The starting design was an antibody Fv modelled against a DUF6455 domain-containing protein from Rhodospirillales. All structures and binding effects described here were computed, and none was measured.

Target sequence: MGWFNKLTERVDLMGEMFAQTDALRNFDSFGPTMEGQLRNAMYACAGCQDTEKCKEWLAEGRRHAHPPRFCPNAGRIREFRSLS

Starting design: VH: EVQLQESGPSLVKPSQTLSLTCSVTGDNVYFVLLSWIRKFPGNKLEYMGYIFLKIFILYHPSLKSRISITRDTSKNQYYLQLNSVTTEDTATYYCARFPRPYWGQGTSVTVSS VL: DIVLTQSPATLSVTPGDSVSLSCRASQSDTDSLHWYQQKSHESPRLLIKYVSLLQSGIPSRFSGSGSGTDFTLSINSVETEDFGMYFCQQDFDVVLTFGGGTKLEIK

Computed backbone of the complex, before any changes:
């Protein structure tokens, strides 16, 4: 499998998950610690084995949702959202 | 819908720095893996590099010493800088988003004395 | 770097003809080969991923095949909107490369 196409698929899924959970509402305030966690979030999504579950969850087009438990970034999403 | 538009000078002198801007509008502007691609005379395409979420950056190795791709989050703008240009850098430059690729219309740049 | 060699450089056909466009890779690997279309005055459009996976919204007259180093884009019964440039692209290597392109033009 090509690395670029795998990357772009995961960017799409991660981006949609973050949009439906408002994960990046504080993105402009991210400092180095949160940027490091964002890098870890991308690695976690790249290694995720639940992409079909992810696609099914995202198909609902949720707004302001809590991240699903299967998502490896559920904890990170909550942390990103809570940064004031 | 994500929309992309390139802007910048159409003529740059050799040894100068080429600076281009990609303006991004539409839904989900934070989730853009923004790439720069150029098309040389003769229709050869070269993938130059990308930036995603300001912290994931990749450059084509042949350009690594003179390329910079950056983002201004407040303006939803992405920038390409290519230092020390030569006539061989004459090309049409595109910004493109991924996934589900949309390419901008392209901007023609000529490097000439 | 992986070099992609496309042939022919130009292919002149009449609408209704069926055609095949060739892409040859300098290294034998393999399913990371993709095809783009670029019509005159338009930006490139992705047609096919992974040799043969037709993308959403692309007409079924387009198909891809191949393995090893030899890959083919086929168009069954060319339509007038199909004229333009076609590029293969690979992402097996860290350095993404495109083929030199094939121009499909009306005879």

Binder residues are marked HC (heavy chain) or LC (light chain), and unmarked residues belong to the target. Numbering is sequential along each chain and follows no antibody scheme.

The heavy chain covered a largely hydrophobic, helical surface. HC Leu33 lay against Phe4, Leu7 and Val11, HC Phe31 against Gly15, Phe18 and Leu24, and HC Phe52 against Val11 and Met42. Salt bridges joined HC Lys54 to Glu35 and HC Arg100 to Asp12. The light chain held the target's N-terminus, where LC Asp91 hydrogen-bonded to Trp3, Phe4 and Asn5. Each mutant was compared with its parent, the best design at that point.

## Mutant 1

Changing LC Tyr50 to Phe and LC Asp91 to Tyr left predicted binding about the same, and the parent was kept. The binder adopted a different pose. LC Tyr91 abandoned the N-terminal hydrogen bonds to lie against Thr8, Glu9 and Asp12, hydrogen-bonding to the last, while LC position 50 moved from Met1 and Asn5 to Leu13 and Glu16. The new contacts may have offset those lost.

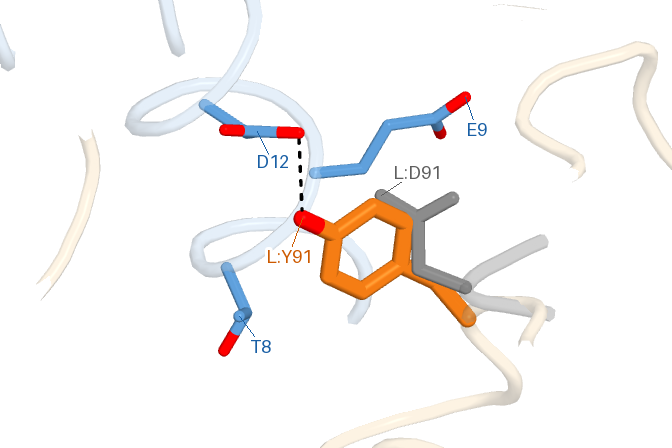
LC Asp91 to Tyr near target Thr8, Glu9 and Asp12 (blue), with the old side chain gray, the new one orange and the old binder overlaid on the new pose. Only one of the repeated predictions is pictured each time, with dashes for its possible hydrogen bonds; only those that persist from model to model count as bonds in the text.

## Mutant 2

HC Ser35 to Val with HC Lys54 to Asn gave a predicted gain, and both were carried forward. Valine packed against Phe4, which serine had only grazed, whereas asparagine lost the Glu35 salt bridge and found no stable partner. Better burial of the Phe4 ring plausibly outweighed that loss, although neither substitution was tested alone.

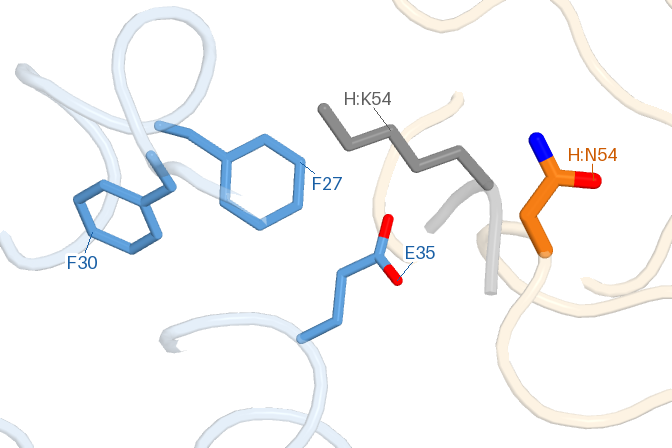
HC Lys54 to Asn, with target Phe27, Phe30 and Glu35.

## Mutant 3

Together, HC Tyr30 to Asp, HC Arg100 to Leu and LC Asp93 to Glu were expected to reduce affinity and were dropped. The mutant could not be placed reliably. In the parent, HC Tyr30 rested on Phe27 and HC Arg100 paired with Asp12, while LC Asp93 hardly reached the target. Removing an aromatic contact and a complementary charge may explain the decline.

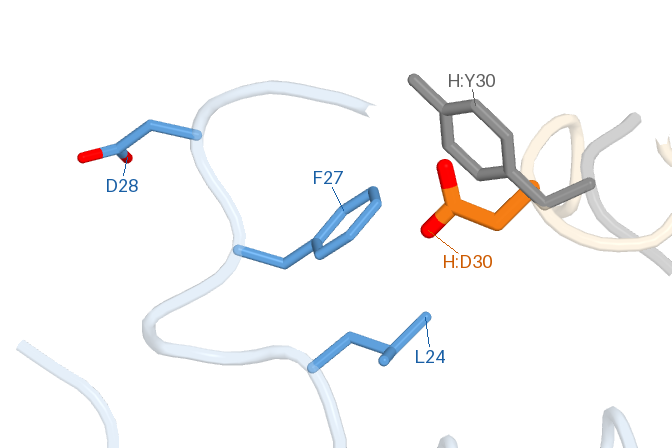
HC Tyr30 to Asp, with target Leu24, Phe27 and Asp28.

## Mutant 4

With HC Phe52 to Ile and HC Pro99 to Gly, predicted binding was weaker, so the parent stood. Isoleucine retained Val11 but lost Met42, and glycine exchanged packing on Thr8 and Asp12 for a backbone hydrogen bond to Asp12. As the pose shifted, HC Leu53 picked up Met42, but HC Leu33 left Phe4 and Leu7. The smaller side chains probably supported the central hydrophobic patch less well.

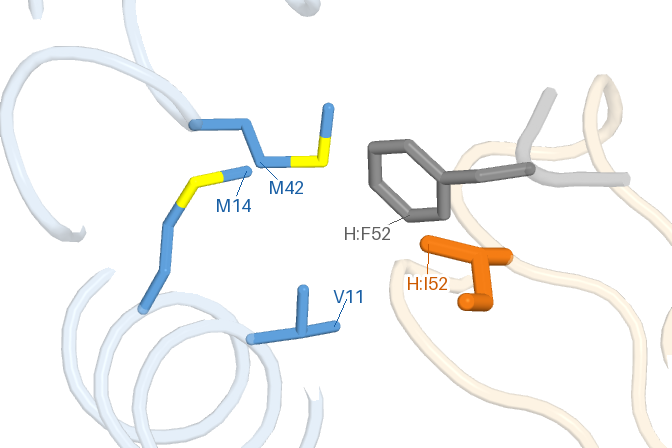
HC Phe52 to Ile, with target Val11, Met14 and Met42.

## Mutant 5

HC Phe56 to Lys, LC Tyr50 to Lys and LC Asp93 to Thr were neutral by the score and were not retained. HC position 56 lost its contact with Leu7, and LC position 50, previously against Met1 and Asn5, now only brushed Met1. LC position 93 remained marginal. These side chains therefore seemed to contribute little in this parent.

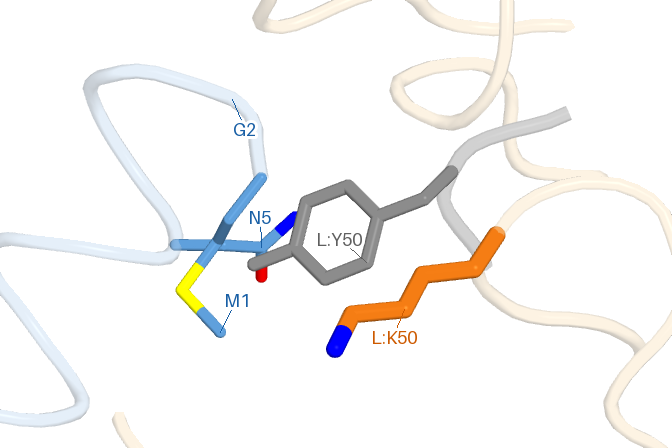
LC Tyr50 to Lys, with target Met1, Gly2 and Asn5.

## Mutant 6

HC Phe52 to Met combined with LC Asp31 to Lys produced a predicted loss and was set aside. Methionine still reached Val11 and Met42, but lysine gave up the aspartate's hydrogen bond to the Met1 backbone. The cost could have come from that bond, from replacing a rigid ring with a flexible chain, or from both.

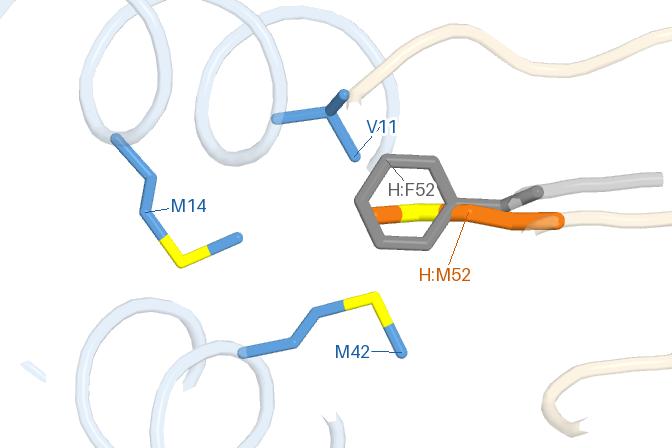
HC Phe52 to Met, with target Val11, Met14 and Met42.

## Mutant 7

The mutant carrying HC Tyr30 to Gly and LC Lys49 to His was inferior by the score, leaving the parent in place. Glycine removed the contact with Phe27, and histidine lost a glancing one with Asn5. Elsewhere, HC Leu33 lost Val11. A new hydrogen bond from LC Tyr50 to Asn5 apparently did not repay the lost packing.

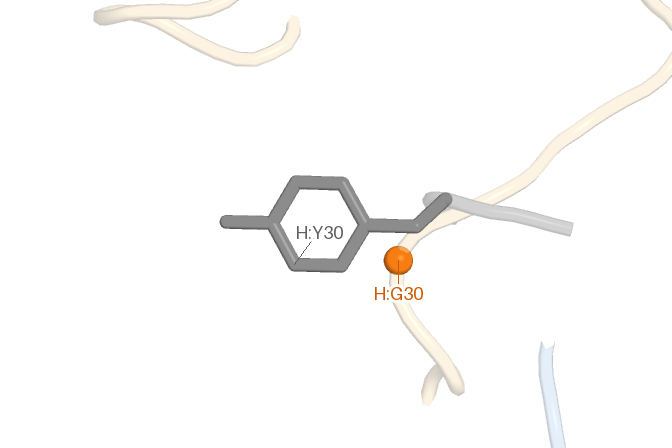
HC Tyr30 to Gly, with the old binder overlaid on the new pose and no target residue near enough to draw.

## Mutant 8

HC Phe31 to His, HC Phe52 to Val and LC Phe92 to Tyr made predicted binding far weaker and were discarded. No dependable pose emerged. The parent's HC Phe31 had covered Met14, Gly15, Phe18 and Leu24, and HC Phe52 had covered Val11 and Met42, whereas LC Phe92 only skirted Gly2 and Trp3. Putting more polar or smaller residues on both hydrophobic patches at once was a likely cause.

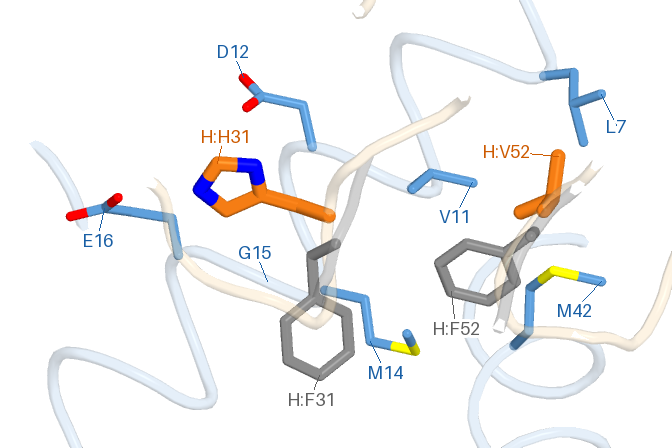
HC Phe31 to His and HC Phe52 to Val, with target residues including Val11, Met14, Gly15 and Met42.

## Mutant 9

Combining HC Tyr30 to Gly, HC Ile55 to Glu and HC Pro99 to Val made no clear difference to predicted affinity, and the parent remained. In a shifted pose, glutamate formed a salt bridge with Arg39 and a hydrogen bond to Tyr43, where isoleucine had packed on Glu35 and Arg39. Valine met Val11 and Gly15 in place of Thr8 and Asp12. These contacts may have balanced lost packing, including that of HC Tyr30 on Phe27.

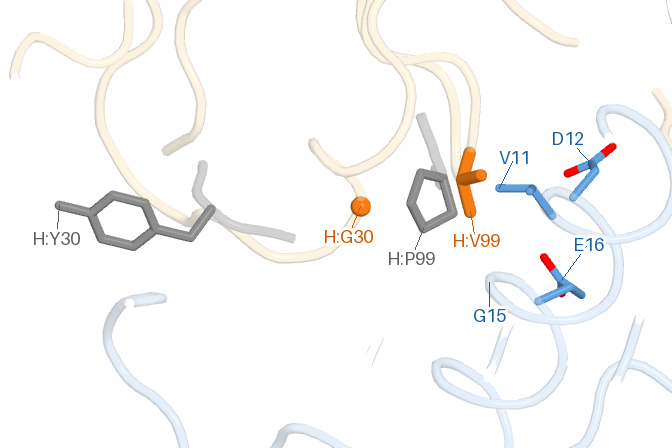
HC Pro99 to Val and HC Tyr30 to Gly, with target Val11, Asp12, Gly15 and Glu16 and the old binder overlaid on the new pose.

## Mutant 10

HC Phe31 to Gly, HC Tyr50 to His and LC Asp91 to Glu were expected to hurt binding and were not kept. The pose was uncertain, so only the parent's contacts offered clues. Glycine removed the ring beside Phe18, histidine offered less hydrophobic surface to Phe4 and Leu7, and the longer glutamate may have disturbed the hydrogen bond to Asn5.

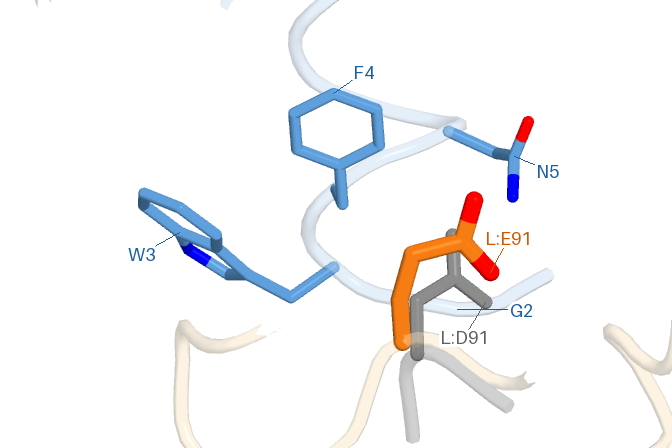
LC Asp91 to Glu, overlaid on the parent's pose, with target Gly2, Trp3, Phe4 and Asn5.

## Mutant 11

HC Phe31 to Ile and HC Phe98 to Trp were expected to enhance affinity, and this mutant became the parent. Isoleucine kept Met14, Gly15 and Phe18, though not Leu24, and tryptophan kept Phe4 and Thr8. HC Pro99 regained Val11, and LC Tyr50 hydrogen-bonded to Asn5. An aliphatic group apparently sufficed at HC position 31, while the larger indole may have covered Phe4 more fully.

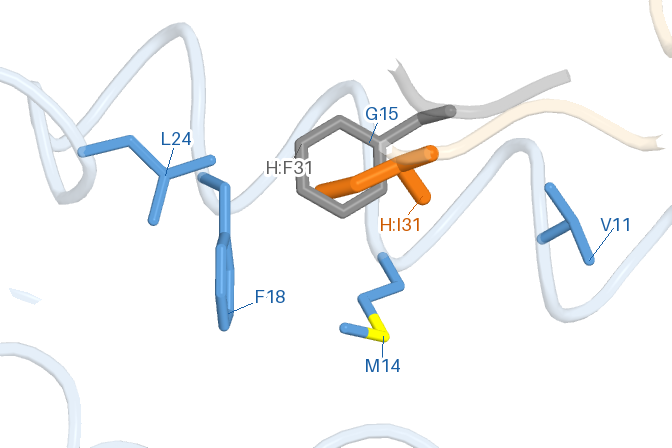
HC Phe31 to Ile, with target Val11, Met14, Gly15, Phe18 and Leu24.

## Mutant 12

HC Tyr30 to Phe with HC Phe52 to Met brought a large predicted loss, and neither was adopted. The complex could not be modelled with confidence. The parent's contacts, HC Tyr30 on Phe27 and HC Phe52 on Val11 and Met42, did not explain so large an effect from conservative substitutions, although HC Met52 had also accompanied the decline in mutant 6.

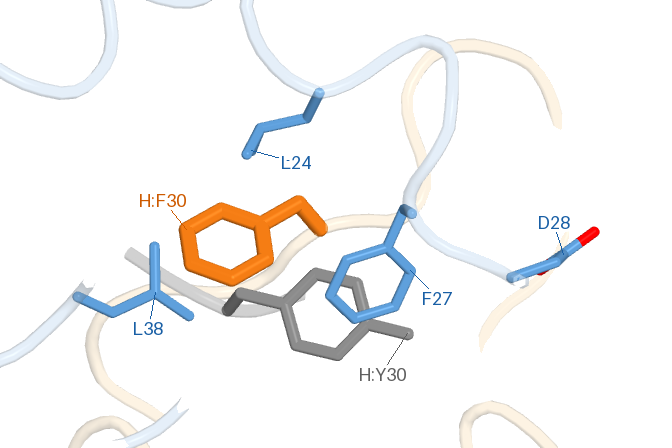
HC Tyr30 to Phe, with target Leu24, Phe27, Asp28 and Leu38.

## Mutant 13

After HC Phe56 to Met, LC Asp91 to Gly and LC Leu96 to Pro, predicted binding was stronger, and all three were carried forward. Methionine preserved the contact with Leu7, and proline that with Phe4. Where aspartate had packed on Phe4 and hydrogen-bonded to Asn5, glycine bonded to both, backbone to backbone. Removing the side chain may have let the main chains approach, though its effect was not isolated. HC Arg100 also traded its Asp12 salt bridge for a backbone hydrogen bond.

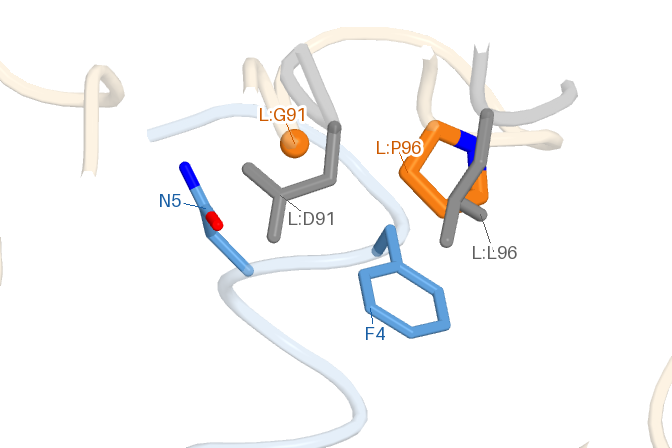
LC Asp91 to Gly and LC Leu96 to Pro, with target Phe4 and Asn5.

## Mutant 14

HC Ile55 to Trp, LC Lys49 to Glu and LC Phe92 to Tyr were expected to reduce affinity sharply and were dropped. No reliable pose was found. In this parent, LC Lys49 formed a salt bridge with Asp12, so glutamate probably introduced repulsion. Tryptophan may also have crowded the isoleucine's site on Arg39 and Tyr43. LC Phe92, which had contacted Gly2 and Trp3, gained only a hydroxyl.

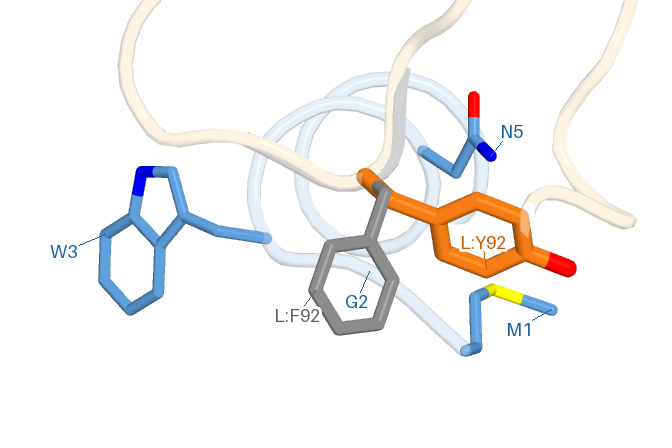
LC Phe92 to Tyr, overlaid on the parent's pose, with target Met1, Gly2, Trp3 and Asn5.

## Mutant 15

HC Arg100 to Lys and LC Val94 to Lys left predicted affinity essentially unchanged, so the parent was retained. HC Lys100 replaced the backbone hydrogen bond to Asp12 with salt bridges to Asp12 and Glu16, but LC Lys49 lost its own bridge to Asp12, possibly cancelling the benefit. LC Lys94 lay against Trp3, as valine had.

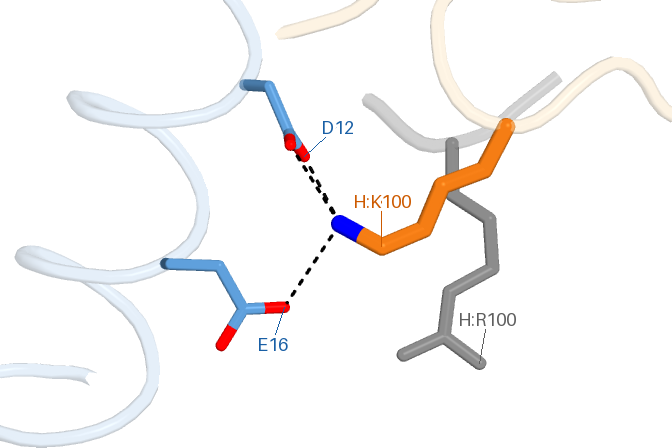
HC Arg100 to Lys, with target Asp12 and Glu16.

## Mutant 16

LC Phe92 to Tyr with LC Val94 to Lys was superior by the score, and both were kept. Tyrosine preserved the packing on Gly2 and the main-chain hydrogen bond with Trp3, and lysine preserved the packing on Trp3, so the contacts did not explain the gain. Each substitution had appeared earlier without improvement, suggesting that the accompanying changes mattered.

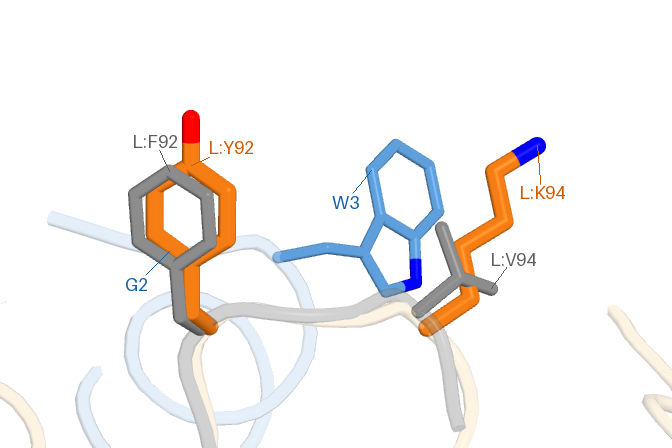
LC Phe92 to Tyr and LC Val94 to Lys, with target Gly2 and Trp3.

## Final design and target preferences

Mutant 16 was the best design overall, with a confidently modelled interface and far stronger predicted binding than the start. It carried HC Ile31, HC Val35, HC Asn54, HC Met56 and HC Trp98, together with LC Gly91, LC Tyr92, LC Lys94 and LC Pro96.

Final design: VH: EVQLQESGPSLVKPSQTLSLTCSVTGDNVYIVLLVWIRKFPGNKLEYMGYIFLNIMILYHPSLKSRISITRDTSKNQYYLQLNSVTTEDTATYYCARWPRPYWGQGTSVTVSS VL: DIVLTQSPATLSVTPGDSVSLSCRASQSDTDSLHWYQQKSHESPRLLIKYVSLLQSGIPSRFSGSGSGTDFTLSINSVETEDFGMYFCQQGYDKVPTFGGGTKLEIK

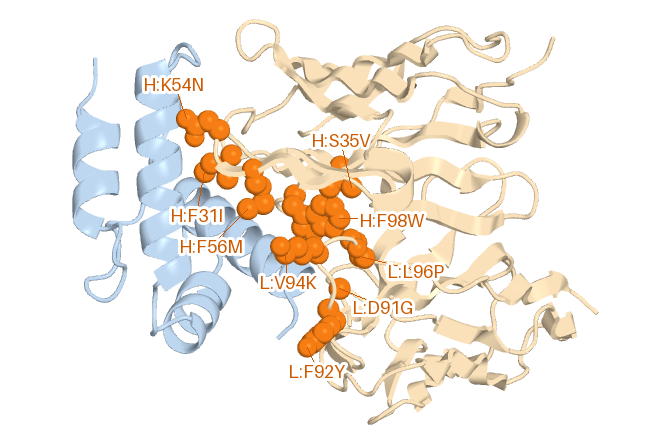
The final complex, with the target pale blue, the binder pale orange and side chains that differ from the start shown as orange spheres.

The predictions favored broad hydrophobic coverage of the target's helices. This came from aromatic HC Tyr50 and HC Trp98 around Phe4, HC Leu33 on Leu7 and Val11, a substantial nonpolar residue at HC position 31 beside Phe18, and HC Phe52 on Val11 and Met42. Every mutant that replaced HC Phe52 fared worse, although none changed it alone. HC Tyr30 on Phe27 was also preferred, its loss being tolerated only in a shifted pose with new contacts.

At the target's N-terminus, the predictions favored backbone pairing with LC positions 91 to 93, best achieved in designs with LC Gly91. Near Asp12 they favored a positive charge, supplied by LC Lys49 or HC position 100. With the caution that substitutions were always tested in groups, they argued against shrinking HC Phe52, placing histidine or glycine at HC position 31, adding bulk at HC position 55, and bringing an acidic side chain up to Asp12.